# Substitutions in a nanobody against a KTSC domain-containing protein

The target is a KTSC domain-containing protein from *Pedobacter agri*.

Target sequence: MKKVTLLNQSFNVHDRLEQFNVNIAQSSSVSFFGSNPNTGSMFVQFKNGGTYIYSGVTPEVRKEMHTAPSIGSFISKNLVKKFPSEKLEGKGIFS

Starting nanobody, numbered sequentially along the chain: QVQLQESGGGLVQPGGSLRLSCAASGTTYPLFLLGWYRQAPGKERELVASILIDGDPDYAESVEGRFTISRDNVKNTLYLQMNSLKPEDTAMYYCRDELDKSWGQGTQVTVSS

Structure prediction before any mutation:
């Protein structure tokens, strides 16, 4: 079980997310997000615990998410309706 | 599982108004992104409007200025206020949870003189 340390706290990482970077979202609706540039995938974990992996995401979209003024708005416009997704069983990132 | 149930459709004259509702059940947490779609006979289902959990809306060009999407996160209910209705708005209207790609059963809107 992979662990990551974010803001001096340790988190477990779902096996499906081992190759992703993990970022804490500054958002009222999103808890974590990250990317795997080797596969062109991104994950998003929402406050309710739902975690989705998006595939085929272009490098520009992956980079823009990190600087988006509203992560929630960015996801709705650029990921949810534009790239195929898979919902993970269980939480992606957890304590 | 989340279940979606639309209501509020009906028969209305051109220029009239209707308000559609979609009740979400099976969850207490507000849904991240909800949408209204419509399908006229012989046509593909098309997006009408969507609204983010924080209330940020997006509209199809054909309805902008006439329709207003809104949501009540306490009741977990999605609304569509339809004003200045035209015969071209006649369709079955569906509510959708955009993340899980789940649909309601639909409510019929008919605009006829």
């Amino acid at each position: 079980m992979k662990k990551v340390t974010l803001l001096n706290q340790s988190f477990n990482v779902h096996d499906r997310l081992e190759q992703f970077n993990v970022n804490i979202a500054q958002s009222s609706s999103v808890s974590f997000f990250g990317s795997n540039p080797n596969t062109g995938s991104m994950f998003v974990q929402f406050k309710n615990g739902g975690t989705y992996i998006y595939s085929g995401v272009t490098p520009e979209v992956r980079k823009e998410m990190h600087t988006a003024p509203s992560i929630g708005s960015f996801i709705s416009k650029n990921l949810v309706k534009k790239f195929p997704s898979e919902k993970l069983e269980g939480k992606g990132i957890f304590s | 599982q989340v279940q979606l149930q639309e209501s509020g459709g009906g028969l209305v004259q051109p220029g009239g108004s209707l308000r559609l509702s979609c009740a979400a059940s099976g969850t207490t947490y507000p849904l991240f992104l909800l949408g209204w779609y419509r399908q006229a006979p012989g046509k593909e289902r098309e997006l009408v409007a969507s609204i983010l959990i924080d209330g940020d809306p997006d509209y199809a060009e054909s309805v902008e200025g006439r329709f207003t999407i809104s949501r009540d996160n306490v009741k977990n209910t999605l609304y569509l206020q339809m004003n200045s209705l035209k015969p071209e708005d006649t369709a079955m209207y569906y509510c959708r949870d955009e993340l899980d790609k789940s649909w309601g059963q639909g409510t019929q809107v008919t605009v006829s003189s």

All structures and effects on binding described here come from a prediction model, not from laboratory measurement.

## 1. Position 33

Predicted binding deteriorates sharply after the substitution L to F at position 33. In the starting design, this CDR1 leucine rests against the target's helix at S76 and V80. The mutant cannot be placed reliably on the target, so there are no new contacts to explain the result. The larger ring may be hard to accommodate alongside the rest of the starting sequence. Leucine stays.

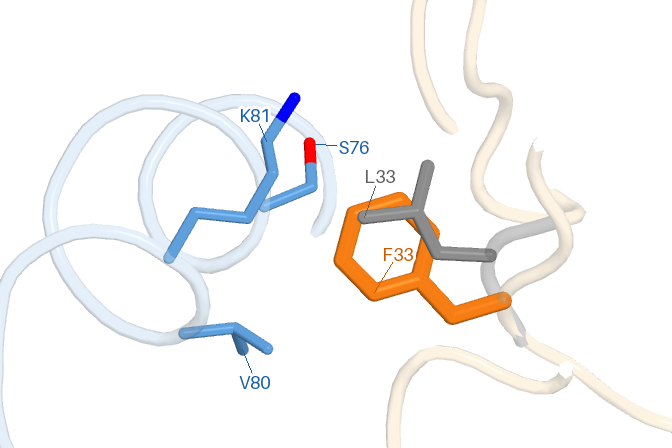
L to F at binder position 33 beside target S76, V80 and K81, with the old side chain gray, the new one orange and target residues blue. Only one of the repeated predictions is pictured each time, with dashes for its possible hydrogen bonds; some don't hold up in repeat predictions, and the text doesn't count them.

## 2. Position 99

On a quick computational pass, L to V at position 99 seems to hurt binding badly. The binder's L99, in CDR3, sits against a hydrophobic patch formed by target F46, Y52 and V80. With valine, no dependable complex emerges. Its shorter side chain probably cannot reach across the patch, and the substitution is dropped.

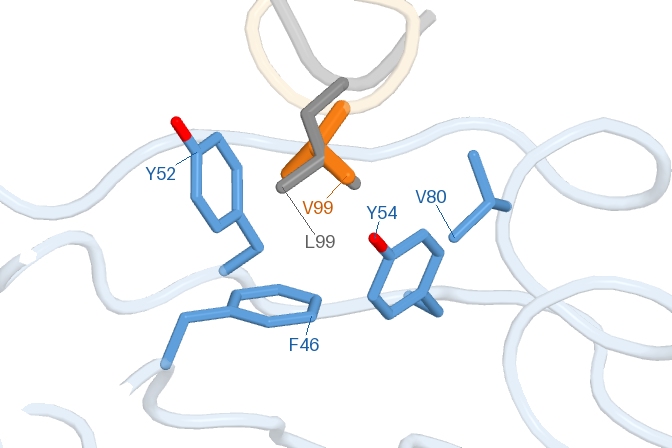
L to V at binder position 99, with target F46, Y52, Y54 and V80.

## 3. Positions 32 and 52

The mutant with F to P at position 32 and L to D at position 52 is predicted to bind more weakly than the best design so far. In CDR1, F32 touches target S29, F46, G72 and I75, whereas proline keeps only F46. In CDR2, L52 lies against target S73 and S76, whereas aspartate hydrogen-bonds to S76 and forms a salt bridge with K77.

Binder D54 and D56 also gain polar contacts, with target S70 and K77 respectively, while binder S50 loses its hydrogen bond to target K81. The new polar pairs apparently fail to offset the lost packing, though the blame cannot be divided between the substitutions. Neither is kept.

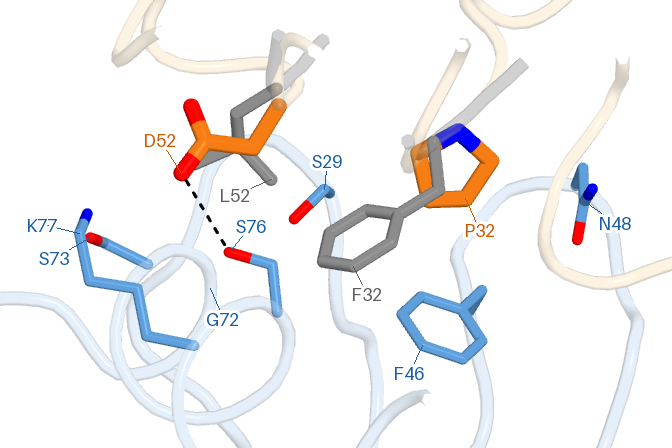
F to P at binder position 32 and L to D at position 52, with target residues including S29, F46, S76 and K77.

## 4. Position 52

In silico, L to Q at position 52 lowers affinity relative to the best design so far. Glutamine exchanges leucine's packing against target S73 and S76 for a hydrogen bond to S76. The decline comes even though binder F32 gains contact with target N48 and binder E98 forms a salt bridge with target K81. Covering this stretch of helix seems more valuable than hydrogen-bonding to it, so leucine remains.

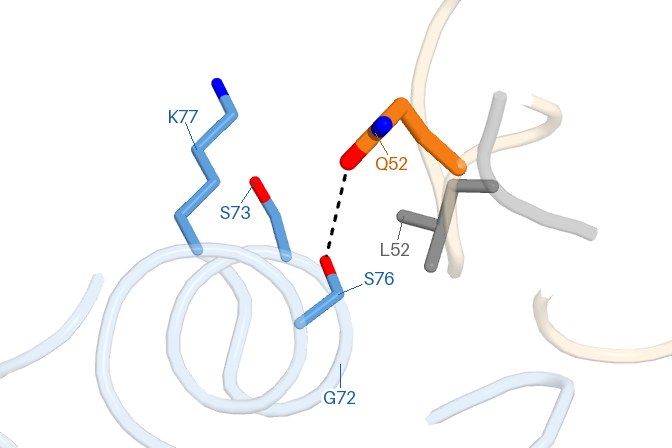
L to Q at binder position 52, with target G72, S73, S76 and K77.

## 5. Positions 52 and 100

Two substitutions are made together, L to F at position 52 and D to T at position 100, and the predicted outcome is a steep decline. The mutant has no trustworthy binding mode. A ring could crowd the helix where binder L52 sits. Threonine, meanwhile, lacks the charge with which D100, in CDR3, pairs with target K87, and may also miss its hydrogen bond to target Y52. Either could be responsible, and both are discarded.

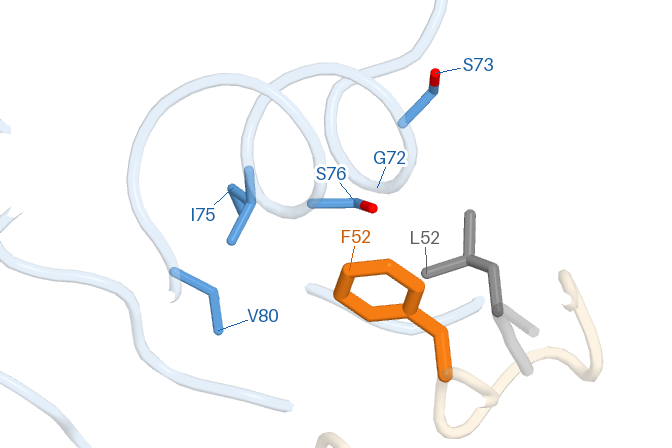
L to F at binder position 52, with target G72, S73, I75, S76 and V80.

## 6. Position 99

Modelled binding worsens greatly after L to F at position 99. Leucine's contacts with target F46, Y52 and V80 give way to an uncertain placement of the whole binder. Since valine also fares poorly, hydrophobicity alone is evidently insufficient. The patch may need a side chain with enough reach but less bulk than a rigid ring. Leucine is retained.

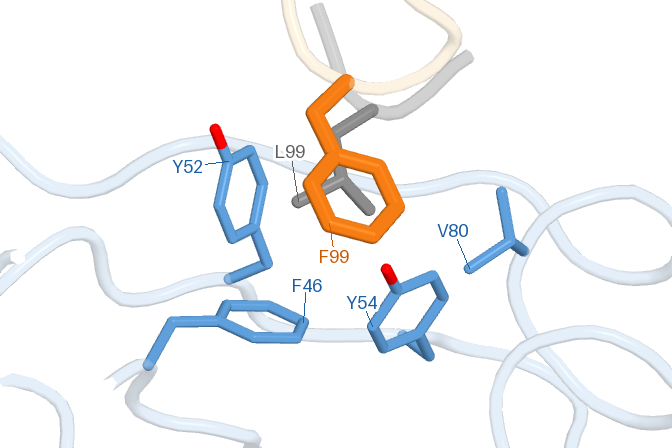
L to F at binder position 99, with the mutant laid onto the earlier design's pose near target F46, Y52, Y54 and V80.

## 7. Position 58

A first look at the prediction suggests that D to E at position 58 helps binding. This CDR2 aspartate has no consistent contact with the target. Glutamate lies against target K77 and forms a salt bridge with it. The charge is unchanged, so the extra methylene probably supplies the reach needed to meet the lysine. This mutant becomes the best design so far.

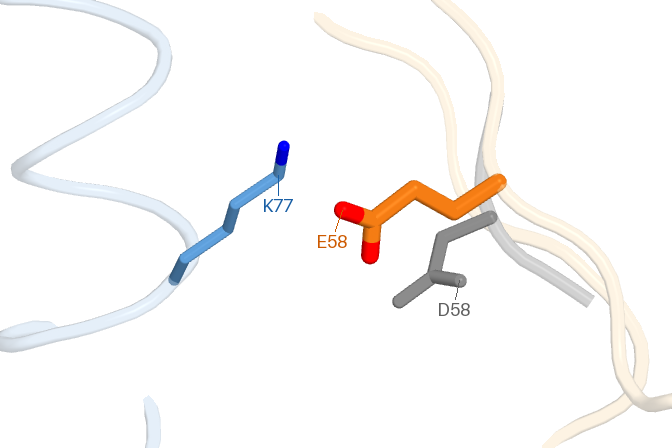
D to E at binder position 58, with target K77.

## 8. Position 50

The mutant with S to Q at position 50 is expected to bind more strongly than the best design so far. In the E58 design, this CDR2 serine only grazes target K81, while the longer glutamine hydrogen-bonds to it.

The binder also repositions. Its I53 gains a backbone hydrogen bond to target S29 and packing against F46, its Y29 meets target G49, and its F32 leaves target G72 and I75. The benefit may come from this new seating as well as from the bond to K81. Q50 is carried forward with E58.

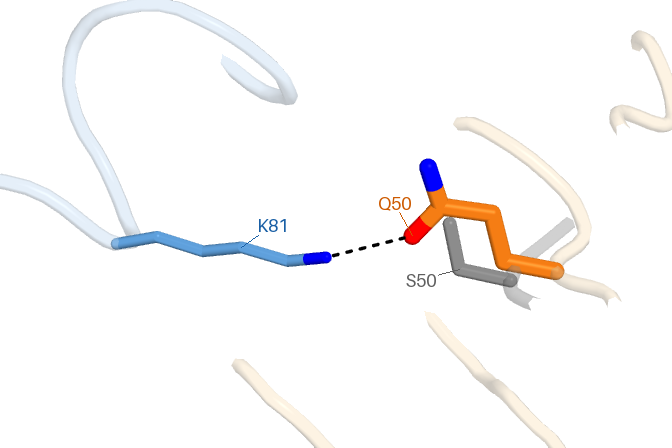
S to Q at binder position 50, with target K81.

## 9. Position 32

Computed affinity falls below that of the best design so far with F to D at position 32. Phenylalanine touches target S29 and F46, but aspartate retains only F46. Binder I53 loses its backbone hydrogen bond to target S29, although the framework residue Y37 gains a hydrogen bond to target K81. A small, charged group is probably a poor replacement for a ring beside the target's aromatic F46. F32 stays.

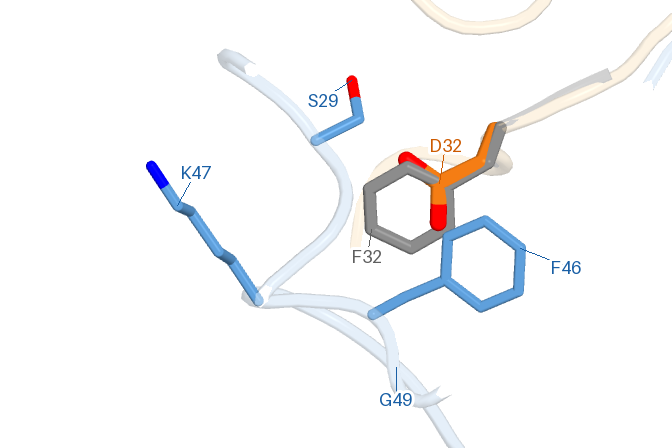
F to D at binder position 32, with target S29, F46, K47 and G49.

## 10. Position 52

The binder receives L to M at position 52, and the modelled result is a decline in binding. Methionine keeps contact with target S76 but trades S73 for K77, and binder D54 loses a hydrogen bond to target S29. Both side chains are nonpolar, which suggests that leucine's branched shape matters too. The substitution is not adopted.

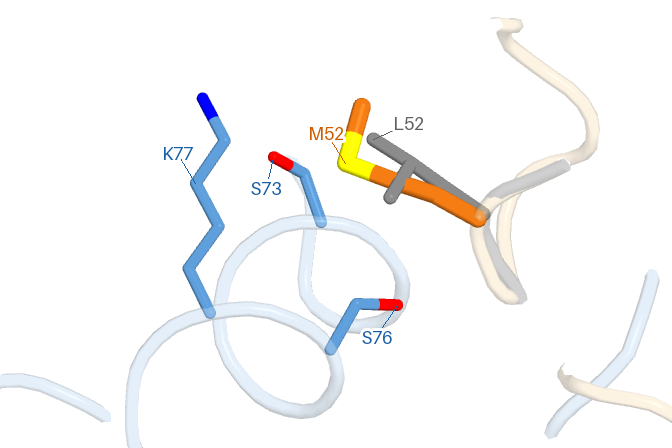
L to M at binder position 52, with target S73, S76 and K77.

## 11. Position 52

Predicted binding drops substantially after L to V at position 52. Valine touches target S76 but no longer S73. Much of the rearrangement that came with Q50 also reverses: binder I53 loses its backbone bond to target S29 and its contact with F46, binder F32 returns to target G72 and I75, and binder Y29 moves from target G49 to K47. Leucine's length may help hold the binder in position, and it is kept.

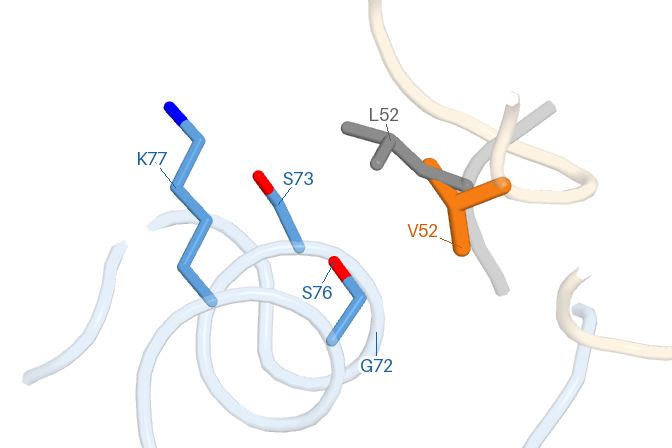
L to V at binder position 52, with target G72, S73, S76 and K77.

## 12. Positions 53 and 54

At a glance, the model suggests that I to F at position 53 together with D to N at position 54 hurts binding severely. Both CDR2 residues are closely engaged beforehand. I53 nestles among target F46, G72, I75 and S76, with backbone hydrogen bonds to S29 and S76. D54 hydrogen-bonds to target S27, S28 and S29 and to the backbone of G72.

The mutant yields no reliable complex. The ring may be too large, or the neutral amide may disrupt the hydrogen bonds, but this pairing cannot distinguish the two. Neither substitution is kept.

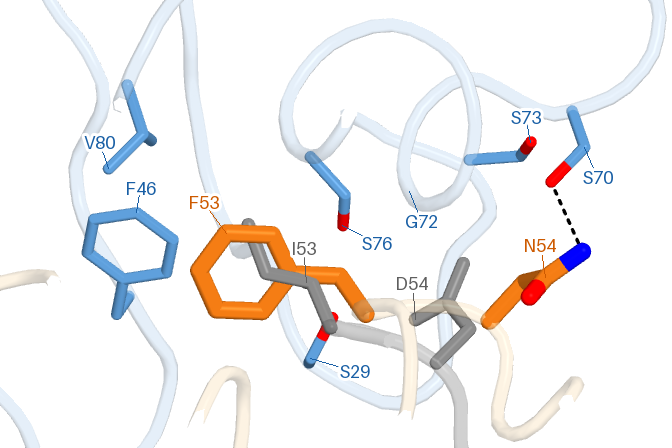
I to F at binder position 53 and D to N at position 54, with target residues including S29, F46, G72 and S76.

## 13. Positions 29 and 33

The mutant combining Y to F at position 29 with L to F at position 33 is predicted to bind more strongly than the best design so far. In CDR1, Y29 lies against target G49, whereas F29 only brushes N48. F33 keeps leucine's contacts with target S76 and V80 and extends to K81. Binder P30 gains a backbone hydrogen bond to target N48, binder F32 adds K47 and N48, and binder E98 loses its packing against K81.

The same substitution at position 33 fares badly in mutant 1, so its effect appears to depend on context. Q50, E58 or F29 may allow the ring to settle, but neither new substitution can be credited alone. Both are carried forward.

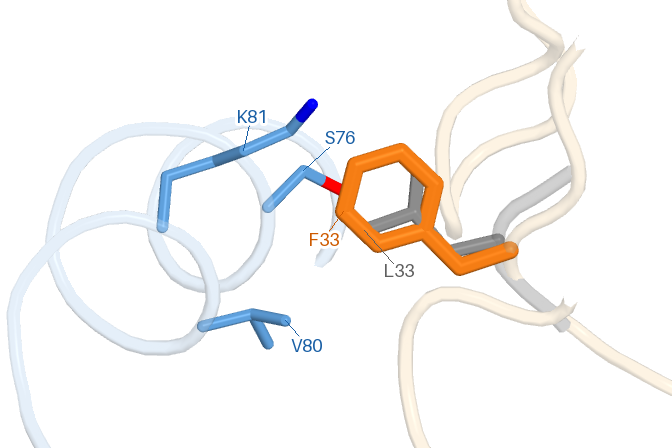
L to F at binder position 33, with target S76, V80 and K81.

## 14. Position 33

In silico, F to Y at position 33 leaves affinity on par with the best design so far. Tyrosine preserves the ring's contacts with target S76, V80 and K81 and adds a hydrogen bond to the S76 backbone. Binder E98 also regains packing against K81. The new bond may only repay the cost of taking the hydroxyl out of water. F33 remains.

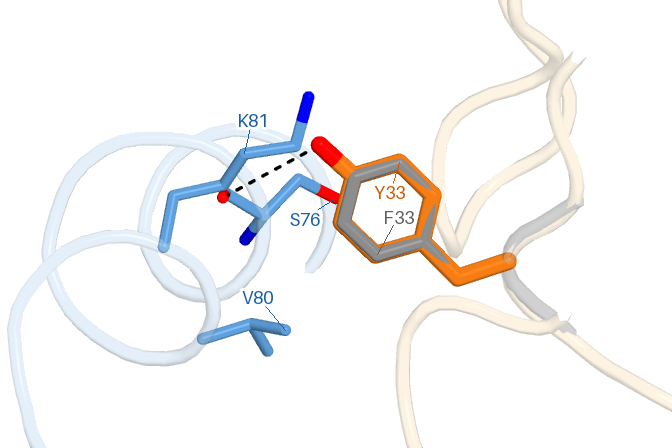
F to Y at binder position 33, with target S76, V80 and K81.

## 15. Position 28

The next substitution is T to M at position 28, and the predicted outcome is essentially no change. This CDR1 threonine touches target N48 and hydrogen-bonds to it through the backbone. Methionine keeps the contact without the bond, suggesting that this particular bond contributes little. T28 is retained.

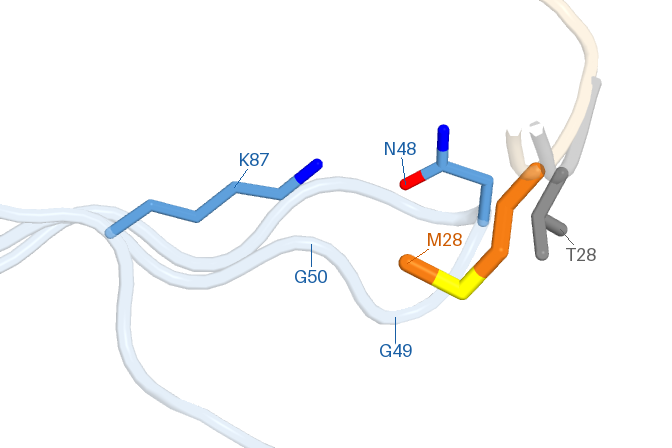
T to M at binder position 28, with target N48, G49, G50 and K87.

## 16. Positions 32 and 54

Modelled binding deteriorates markedly after F to L at position 32 and D to S at position 54. In the best design so far, F32 touches target S29, F46, K47 and N48, and D54 touches G72. Neither replacement holds a lasting contact, and the binder shifts. Binder P30 and Y37 lose their hydrogen bonds to target N48 and K81 respectively, and binder L99 leaves target Y52. The smaller side chains seem to unseat the wider interface, though their separate roles are unknown. Both are dropped.

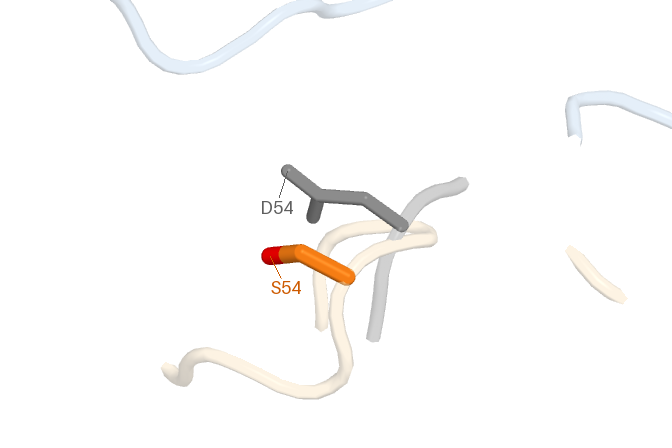
D to S at binder position 54, with the old binder laid onto the new pose and no target residue close enough to be drawn.

## 17. Position 53

On a quick computational pass, I to V at position 53 seems neutral for binding. Valine gives up packing against target I75 and S76 but still touches F46 and G72, and the backbone hydrogen bonds to S29 and S76 survive. Those bonds and a compact branched side chain may supply most of what this position needs. I53 stays.

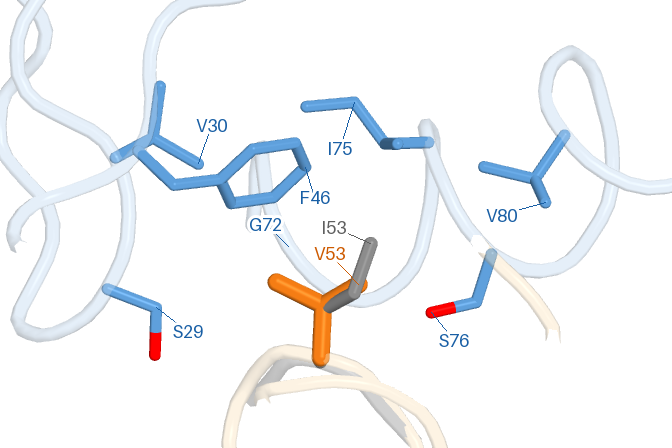
I to V at binder position 53, with target residues including S29, F46, G72, I75 and S76.

## 18. Position 99

The mutant with L to M at position 99 is expected to bind about as well as the best design so far. Methionine keeps leucine's contacts with target F46, Y52 and V80, although binder F32 loses touch with target K47. It plausibly has the reach that valine lacks without phenylalanine's bulk, though those two are tested in the starting design. L99 is kept.

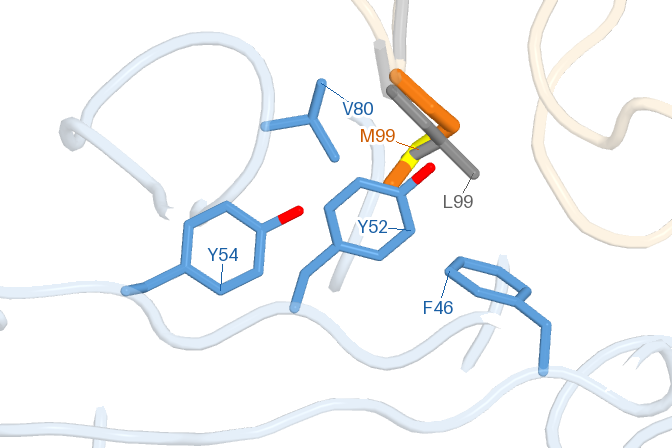
L to M at binder position 99, with target F46, Y52, Y54 and V80.

## The overall best design

Mutant 13 is the best overall, with a confidently modelled interface and far better predicted binding than the start. It carries Y to F at position 29, L to F at position 33, S to Q at position 50 and D to E at position 58.

Final sequence: QVQLQESGGGLVQPGGSLRLSCAASGTTFPLFFLGWYRQAPGKERELVAQILIDGDPEYAESVEGRFTISRDNVKNTLYLQMNSLKPEDTAMYYCRDELDKSWGQGTQVTVSS

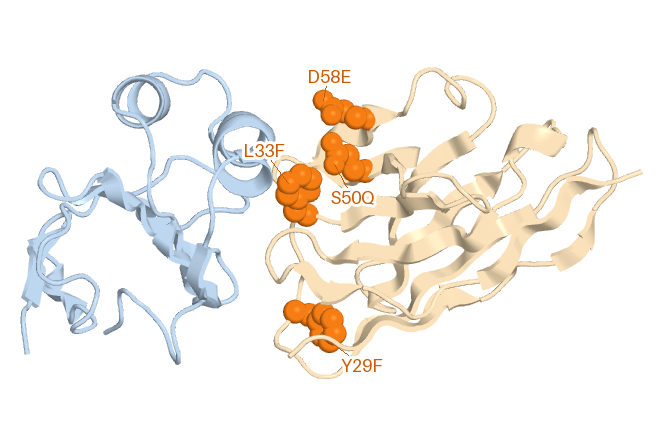
The whole final complex, with the target pale blue, the binder pale orange and side chains that differ from the start as orange spheres.

## What this target wants from a binder

The predictions favor well-fitted nonpolar side chains over the target's helix and the neighboring strand residues F46 and Y52. Binder position 99 suits leucine or methionine, and position 53 suits isoleucine or valine, with its backbone bonded to target S29 and S76. Position 52 does best with leucine against target S76, and position 32 with phenylalanine beside target F46. Position 33 accepts phenylalanine or tyrosine over target S76, V80 and K81 once F29, Q50 and E58 are present.

Around this core, the predictions favor polar side chains long enough to reach the target's lysines. Binder E58 pairs with K77, while Q50, Y37 and E98 engage K81. Binder D100 meets target K87 and Y52. It and D54 seem worth preserving, although neither is changed alone.

The modelled results argue against valine or phenylalanine at binder position 99, aspartate at 32, and glutamine, methionine or valine at 52. They also discourage giving up close packing merely to gain a hydrogen bond.